# Substitutions in a nanobody against a PPC domain-containing protein

The target was a PPC domain-containing protein from Caulobacteraceae, possibly a single domain of the full protein. Its binding site comprised strand residues and the adjoining loops.

Target sequence: MSAPLIQARRVRHPGASRFGRVLTAVGEHSRQALGFIQPGETIQGGVERLFLEMGATAGGFRLIGGRLAQAYYHVAGPRSDSARAVEYGAAIVIDGEALVVAASGSFGPSVDGKPLLHLHGALADAQGQGHGGHLNVERCIAGVGGVHVHLMAGSGFRQAADPETRFSTFFPVSELNDAPYEPH

The binder was a 124-residue nanobody with this starting sequence: QVQLVESGGGLVQPGGSLRLSCAASGFTFSDHAMNWVRQPPGKGLEWVSAITSIAGSTYYADSVEGRFTIIRDNDKKMVYLQMTSLKTEDTAVYYCARVAKGRAFIVGEPPPPEGQGTQVTVSS

Here is the predicted structure of the unmutated complex.
Amino acid sequence: MSAPLIQARRVRHPGASRFGRVLTAVGEHSRQALGFIQPGETIQGGVERLFLEMGATAGGFRLIGGRLAQAYYHVAGPRSDSARAVEYGAAIVIDGEALVVAASGSFGPSVDGKPLLHLHGALADAQGQGHGGHLNVERCIAGVGGVHVHLMAGSGFRQAADPETRFSTFFPVSELNDAPYEPH
Amino acid sequence: QVQLVESGGGLVQPGGSLRLSCAASGFTFSDHAMNWVRQPPGKGLEWVSAITSIAGSTYYADSVEGRFTIIRDNDKKMVYLQMTSLKTEDTAVYYCARVAKGRAFIVGEPPPPEGQGTQVTVSS
Repeated sequence: MSAPLIQARRVRHPGASRFGRVLTAVGEHSRQALGFIQPGETIQGGVERLFLEMGATAGGFRLIGGRLAQAYYHVAGPRSDSARAVEYGAAIVIDGEALVVAASGSFGPSVDGKPLLHLHGALADAQGQGHGGHLNVERCIAGVGGVHVHLMAGSGFRQAADPETRFSTFFPVSELNDAPYEPH
Repeated sequence: QVQLVESGGGLVQPGGSLRLSCAASGFTFSDHAMNWVRQPPGKGLEWVSAITSIAGSTYYADSVEGRFTIIRDNDKKMVYLQMTSLKTEDTAVYYCARVAKGRAFIVGEPPPPEGQGTQVTVSS
């Protein structure tokens, strides 16, 4: 294993490595939409509504513009002595307008069958300072003018326990192969 | 000048209730998230609760969740802490604290207090 050329912090997960740390699947019959999350909606509520309007239970999405009236996020950091290589730190709240610079996420069924959204992104606050990390979709609220969303519907993701990371993570699923990752 | 004046503390038995008040002046109150923090005897500041300015979202320390309620009144420039089911470990000087306008804040970190505080003593 080669070391990086610069002194970068390395993160290693505590579980056994899996075959192919990059998993792919090819979906069929994907659909795309552009939508808006209305002012005052949570990001979760807006994205769930938009996927429901598409008749979809899974997919990817991007926040491609707009402002949040409030943002709530965590930054993952390395842990030197825990069962997980990465832990989310304390929540950070931006109490005020935050410009959406870029954010992308996924939507699909959780281990208990409920819809689950994950979202990571970058924001700029009213002072122009950058923020970014894991956005809490229940606590980020669309601001004046709403939030513009690009959605790609498909059945390409499921959540399952991942022994390598010791988190529940999204995995790709191929409809052609319909023998998904075992932890279903 | 900026002033935050806390009041409403006192002596109360375990299981009792108190309502703390914080009167704000000298700044545009409605622009700021507000916090309650406390200092137990012989200990450092502990964060208790926060309320955001725009959405009015509320956050609580685990130790007070379900027992305390933070409330803001922008017209009166007041923030309140309604405390119920008080325990002896809630004994502390309580302060309100503001977050600078438009600034991010970390849930769980106490902002520096700006007032004198109000003493809450929970004792049988």

All structures and binding outcomes were computed predictions, and none was measured. Residues are numbered sequentially along each chain, not by an antibody scheme.

In the starting model, binder A33, T52, S53 and I54 gathered around target D95. Binder T52 and S57 hydrogen-bonded to target Q70, while binder Y59 lay against target Y72, V93 and R139. Binder A104, F105 and V107 ran alongside target residues 91 to 94. Each candidate was compared with the parent sequence, the best design at that point.

## F105Y

Replacing binder F105 with tyrosine lowered predicted affinity, and the parent sequence was retained. Both rings rested against target V93, with the same backbone hydrogen bond, and binder Y59 gained a hydrogen bond to target R139. These contacts did not explain the decline, although the added hydroxyl may have been costly to bury.

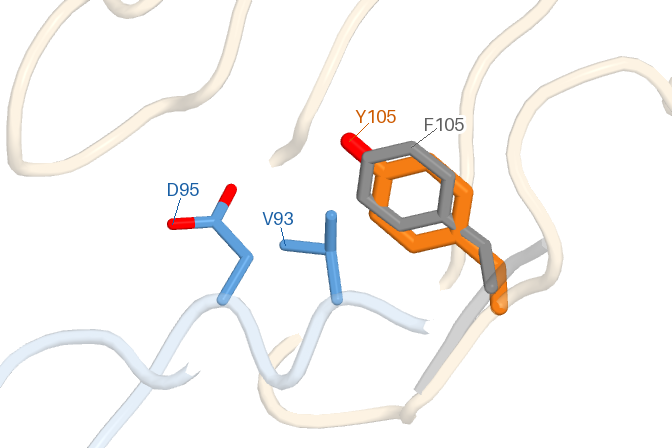
Binder F105Y beside target V93 and D95, with the old side chain gray, the new one orange and target residues blue. Each close-up shows one of several predicted models, with close polar atoms joined by dashes; a bond that most other predictions lack is treated as absent in the text.

## A55I

The A55I candidate ranked higher and became the parent sequence. Alanine had only grazed target Q70 and I141, whereas isoleucine packed against both and against target A69. The larger hydrophobic side chain probably filled unused space, outweighing the loss of contact between binder I54 and target G96.

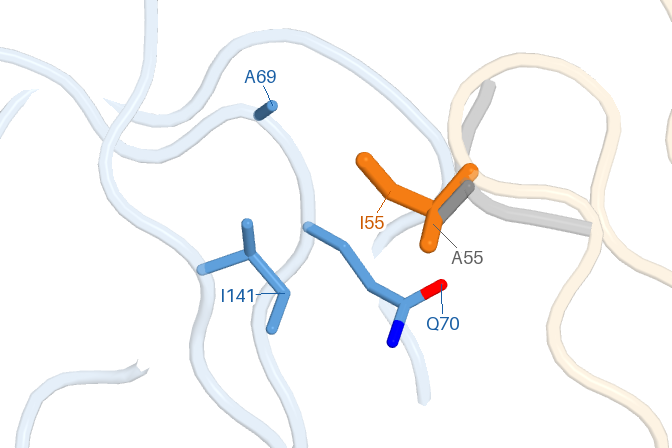
Binder A55I with target A69, Q70 and I141.

## E109D

Predicted affinity was essentially unchanged by E109D, which was not carried forward. Neither acidic residue made a persistent contact with the target, so shortening the side chain while keeping its charge presumably mattered little to the interface.

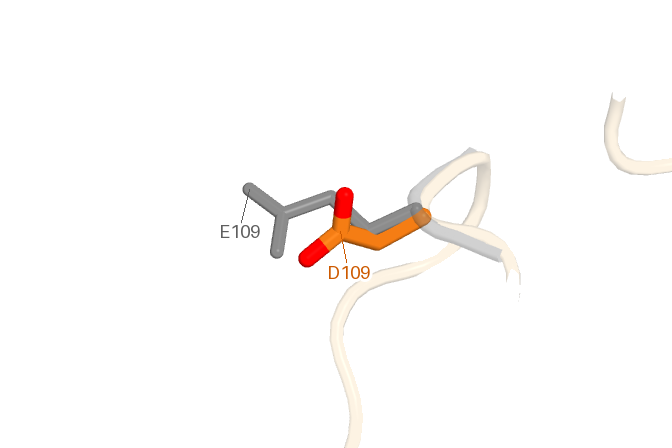
Binder E109D, with no target residue near enough to be drawn.

## F105V

With F105V, the candidate ranked far lower and was discarded. Valine kept the backbone hydrogen bond to target V93 but lost the packing against it. Binder A33 and I55 also stopped packing against target D95 and I141, respectively, and binder T52 lost its hydrogen bond to target Q70, although binder I54 regained contact with target G96. The phenyl ring may therefore have helped to seat the wider interface.

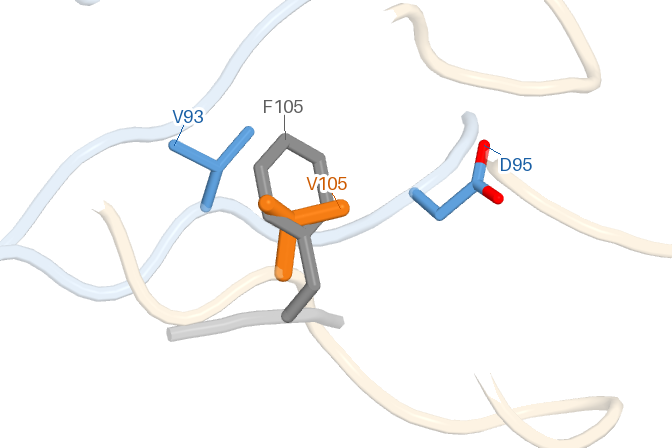
Binder F105V near target V93 and D95.

## T52L

The T52L substitution gave lower predicted affinity and was dropped. Threonine had hydrogen-bonded to target Q70, while leucine offered only packing against target Q70, V93 and D95. Binder V107 gained contact with target V93, but binder I54 lost its backbone hydrogen bond to target D95. Extra nonpolar contact apparently could not replace a small, well-placed hydroxyl.

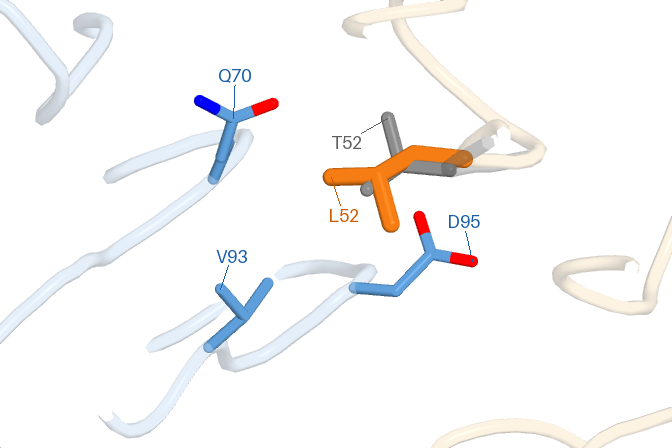
Binder T52L among target Q70, V93 and D95.

## I106L

The I106L candidate ranked about level with the parent sequence, which stayed in place. Isoleucine had brushed target A90, A91 and I92, and leucine settled more firmly against I92. That closer contact brought no evident benefit, suggesting that either hydrophobic shape was tolerated.

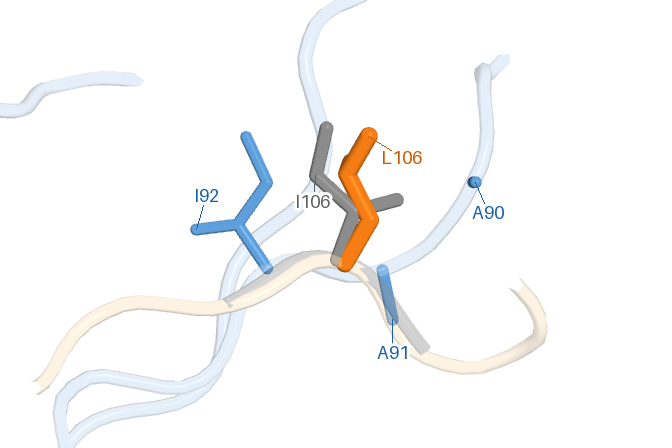
Binder I106L alongside target A90, A91 and I92.

## I54R

Predicted affinity was higher with I54R, which joined A55I in the parent sequence. The backbone hydrogen bond from binder I54 to target D95 disappeared, and arginine made only marginal contact with that residue. The contacts thus did not account for the gain. Longer-range attraction to the aspartate was a possible cause, but no salt bridge was seen.

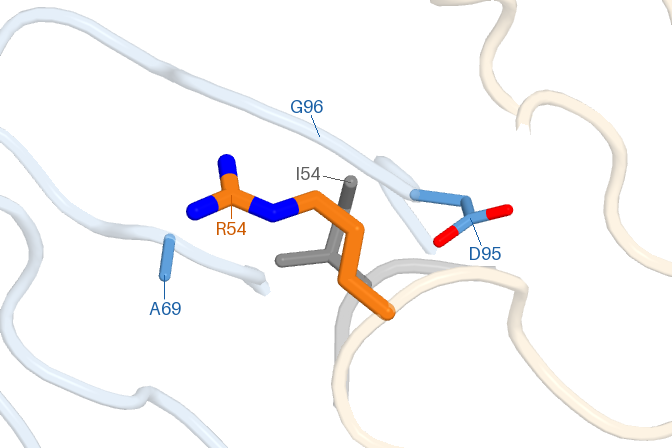
Binder I54R with target A69, D95 and G96.

## R54G

Changing the new arginine to glycine, R54G, produced a lower-ranking candidate, so R54 was kept. Glycine restored the backbone hydrogen bond to target D95. Because isoleucine and glycine both made this bond and both ranked below arginine, side-chain character, perhaps charge, seemed to matter more here than the bond did.

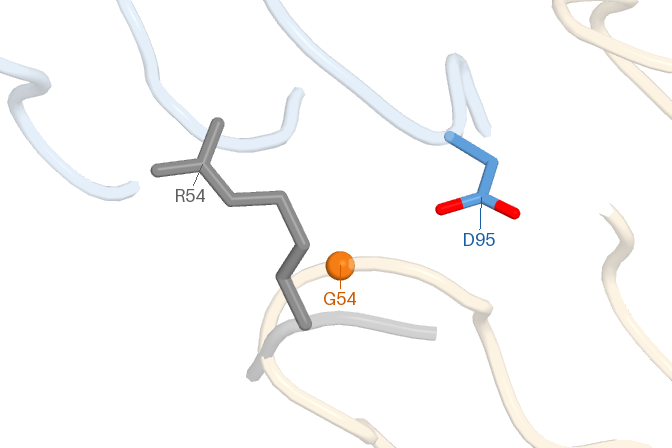
Binder R54G next to target D95.

## V107P

The V107P candidate had lower predicted affinity and was set aside. Valine had packed against target A91 and shared a backbone hydrogen bond with it. Proline lost both interactions and touched target V93 instead. It lacks an amide hydrogen and restricts backbone geometry, which probably prevented pairing with this stretch of the target.

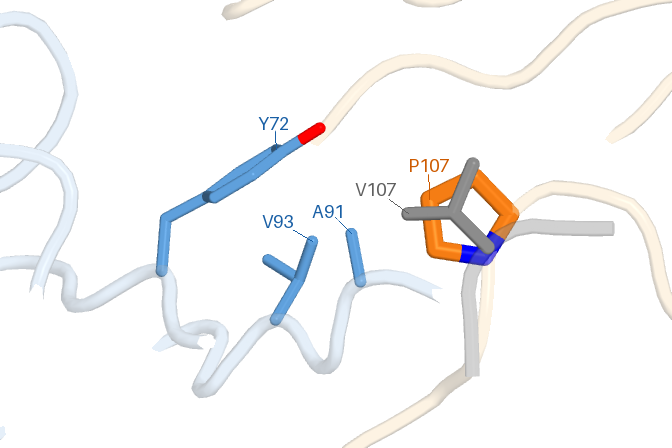
Binder V107P with target Y72, A91 and V93.

## S53V

Predicted affinity was far lower after S53V, and serine was retained. Both residues hydrogen-bonded to target D95 through the backbone, but only serine also did so through its side chain. Binder A33 lost a backbone hydrogen bond to target D95 that was present in the parent sequence, while binder R54 gained one. Replacing a hydroxyl with methyl groups likely left the carboxylate less well satisfied.

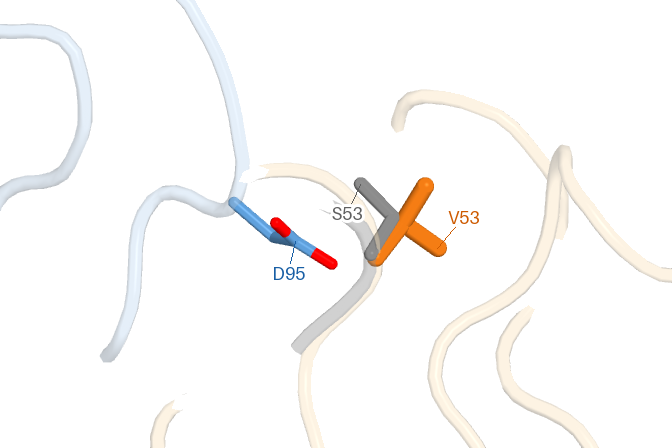
Binder S53V beside target D95.

## S57F

The candidate carrying S57F ranked far lower and was not kept. Serine's hydrogen bond to target Q70 gave way to packing of the ring against target Q70, R139 and I141. The broader contact apparently failed to compensate for the missing bond, or the ring was too bulky for this largely polar spot.

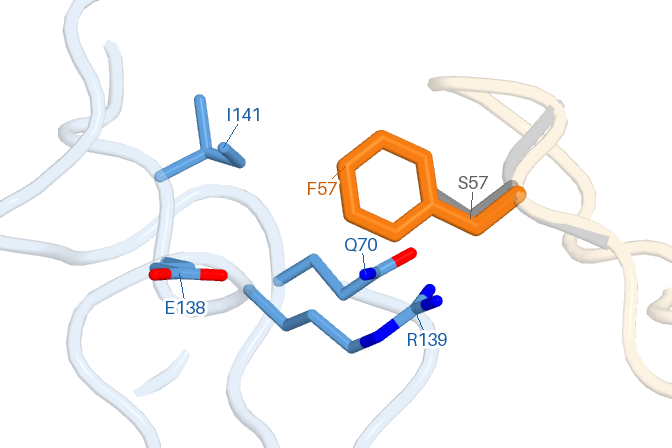
Binder S57F with target Q70, E138, R139 and I141.

## Y59D

Introducing Y59D raised predicted affinity, and the parent sequence became I54R+A55I+Y59D. Tyrosine had been lying against target Y72 and V93. Aspartate gave up the V93 contact but still packed against Y72, hydrogen-bonded to it, and formed a salt bridge with target R139. In addition, binder S57 gained packing against target Y72, and the backbone of binder T58 hydrogen-bonded to target R139. A short acidic side chain probably complemented this patch better than the ring had.

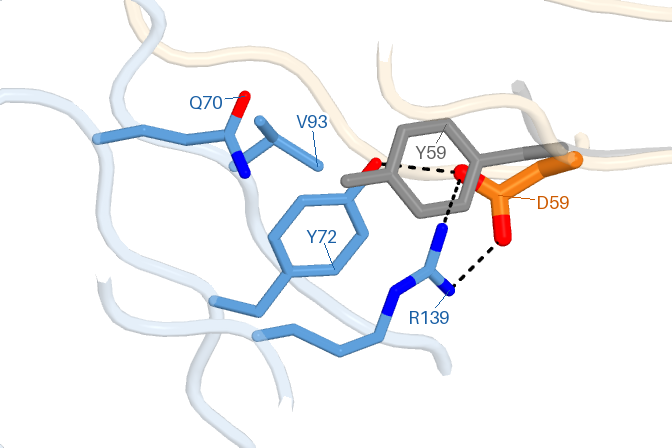
Binder Y59D among target Q70, Y72, V93 and R139.

## S53V in the Y59D background

When S53V was repeated with D59 present, the candidate ranked lower and serine again stayed. Valine kept the backbone hydrogen bond to target D95 and this time packed against it, but the side-chain bond was lost. So were the backbone bond from binder A33 to target D95 and the packing of binder T52 against target Q70. The penalty was less severe than before, yet both results pointed to a role for the hydroxyl.

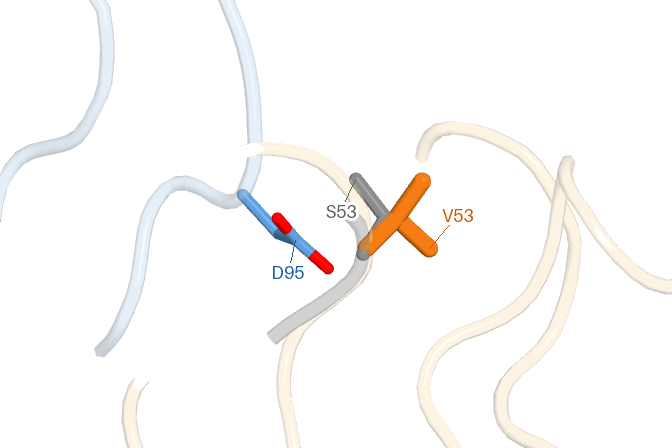
Binder S53V shown with target D95.

## S57K

The S57K substitution left predicted affinity far lower and was rejected. Lysine lay against target Q70, Y72 and R139, lacked serine's hydrogen bond to Q70, and brought a positive charge close to R139. Repulsion may have contributed. However, neutral phenylalanine had also ranked far lower, so added bulk and the lost bond were the likelier shared causes.

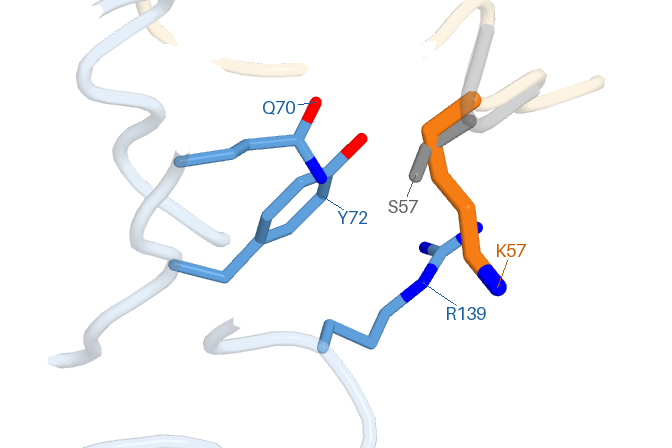
Binder S57K near target Q70, Y72 and R139.

## G102A

The ranking hardly moved with G102A, and the parent sequence was unchanged. Glycine had made glancing contact with target D125 and Q127, and alanine was similarly peripheral to target D95, A126 and Q127. The added methyl group appeared to fit without contributing much.

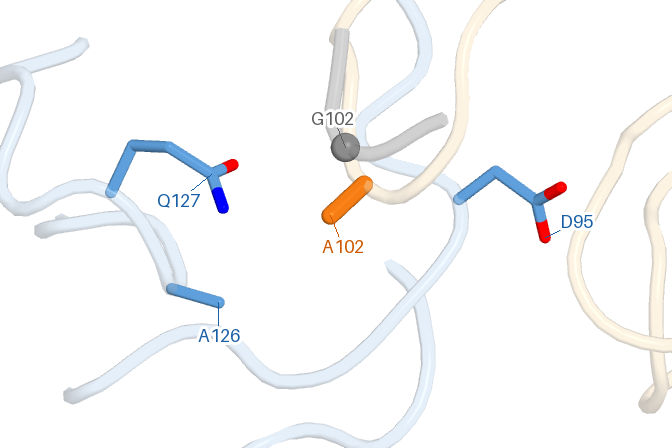
Binder G102A with target D95, A126 and Q127.

## I54R+A55I+Y59D

The best design overall was I54R+A55I+Y59D. It ranked far higher than the starting nanobody, and its interface was predicted with confidence.

Final sequence: QVQLVESGGGLVQPGGSLRLSCAASGFTFSDHAMNWVRQPPGKGLEWVSAITSRIGSTDYADSVEGRFTIIRDNDKKMVYLQMTSLKTEDTAVYYCARVAKGRAFIVGEPPPPEGQGTQVTVSS

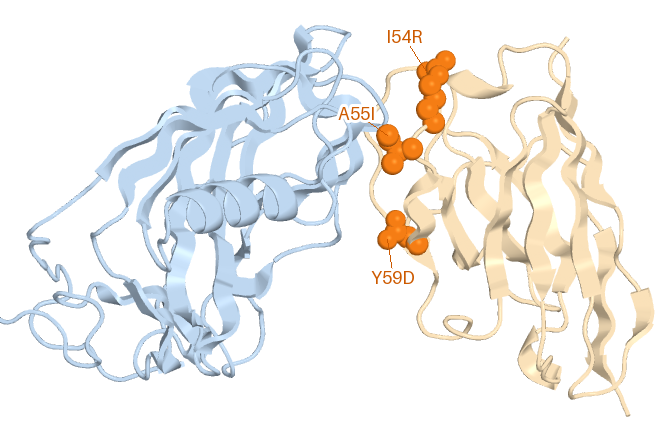
The whole final complex, with the target pale blue, the binder pale orange and the side chains of I54R+A55I+Y59D as orange spheres.

For this target, the predictions favored small hydroxyl-bearing residues at the polar center of the interface: binder T52 and S57 for target Q70, and binder S53, supported by A33, for target D95. Around them, they favored aspartate at binder position 59 to engage target Y72 and R139, and a larger hydrophobic residue such as isoleucine at 55 to reach target Q70 and I141. Arginine was preferred at binder position 54, for reasons the contacts left unclear. Along the target strand and its adjoining loop, the preferred arrangement paired the backbones of binder F105 and V107 with target V93 and A91, while binder A104 rested against target I94.

The predictions argued against trading the hydroxyls at binder positions 52, 53 and 57 for nonpolar bulk, even where this added contacts. They also disfavored lysine at 57 beside target R139, valine or tyrosine at binder position 105, and proline at 107. The conservative substitutions tried at binder positions 102, 106 and 109 made little difference to predicted affinity.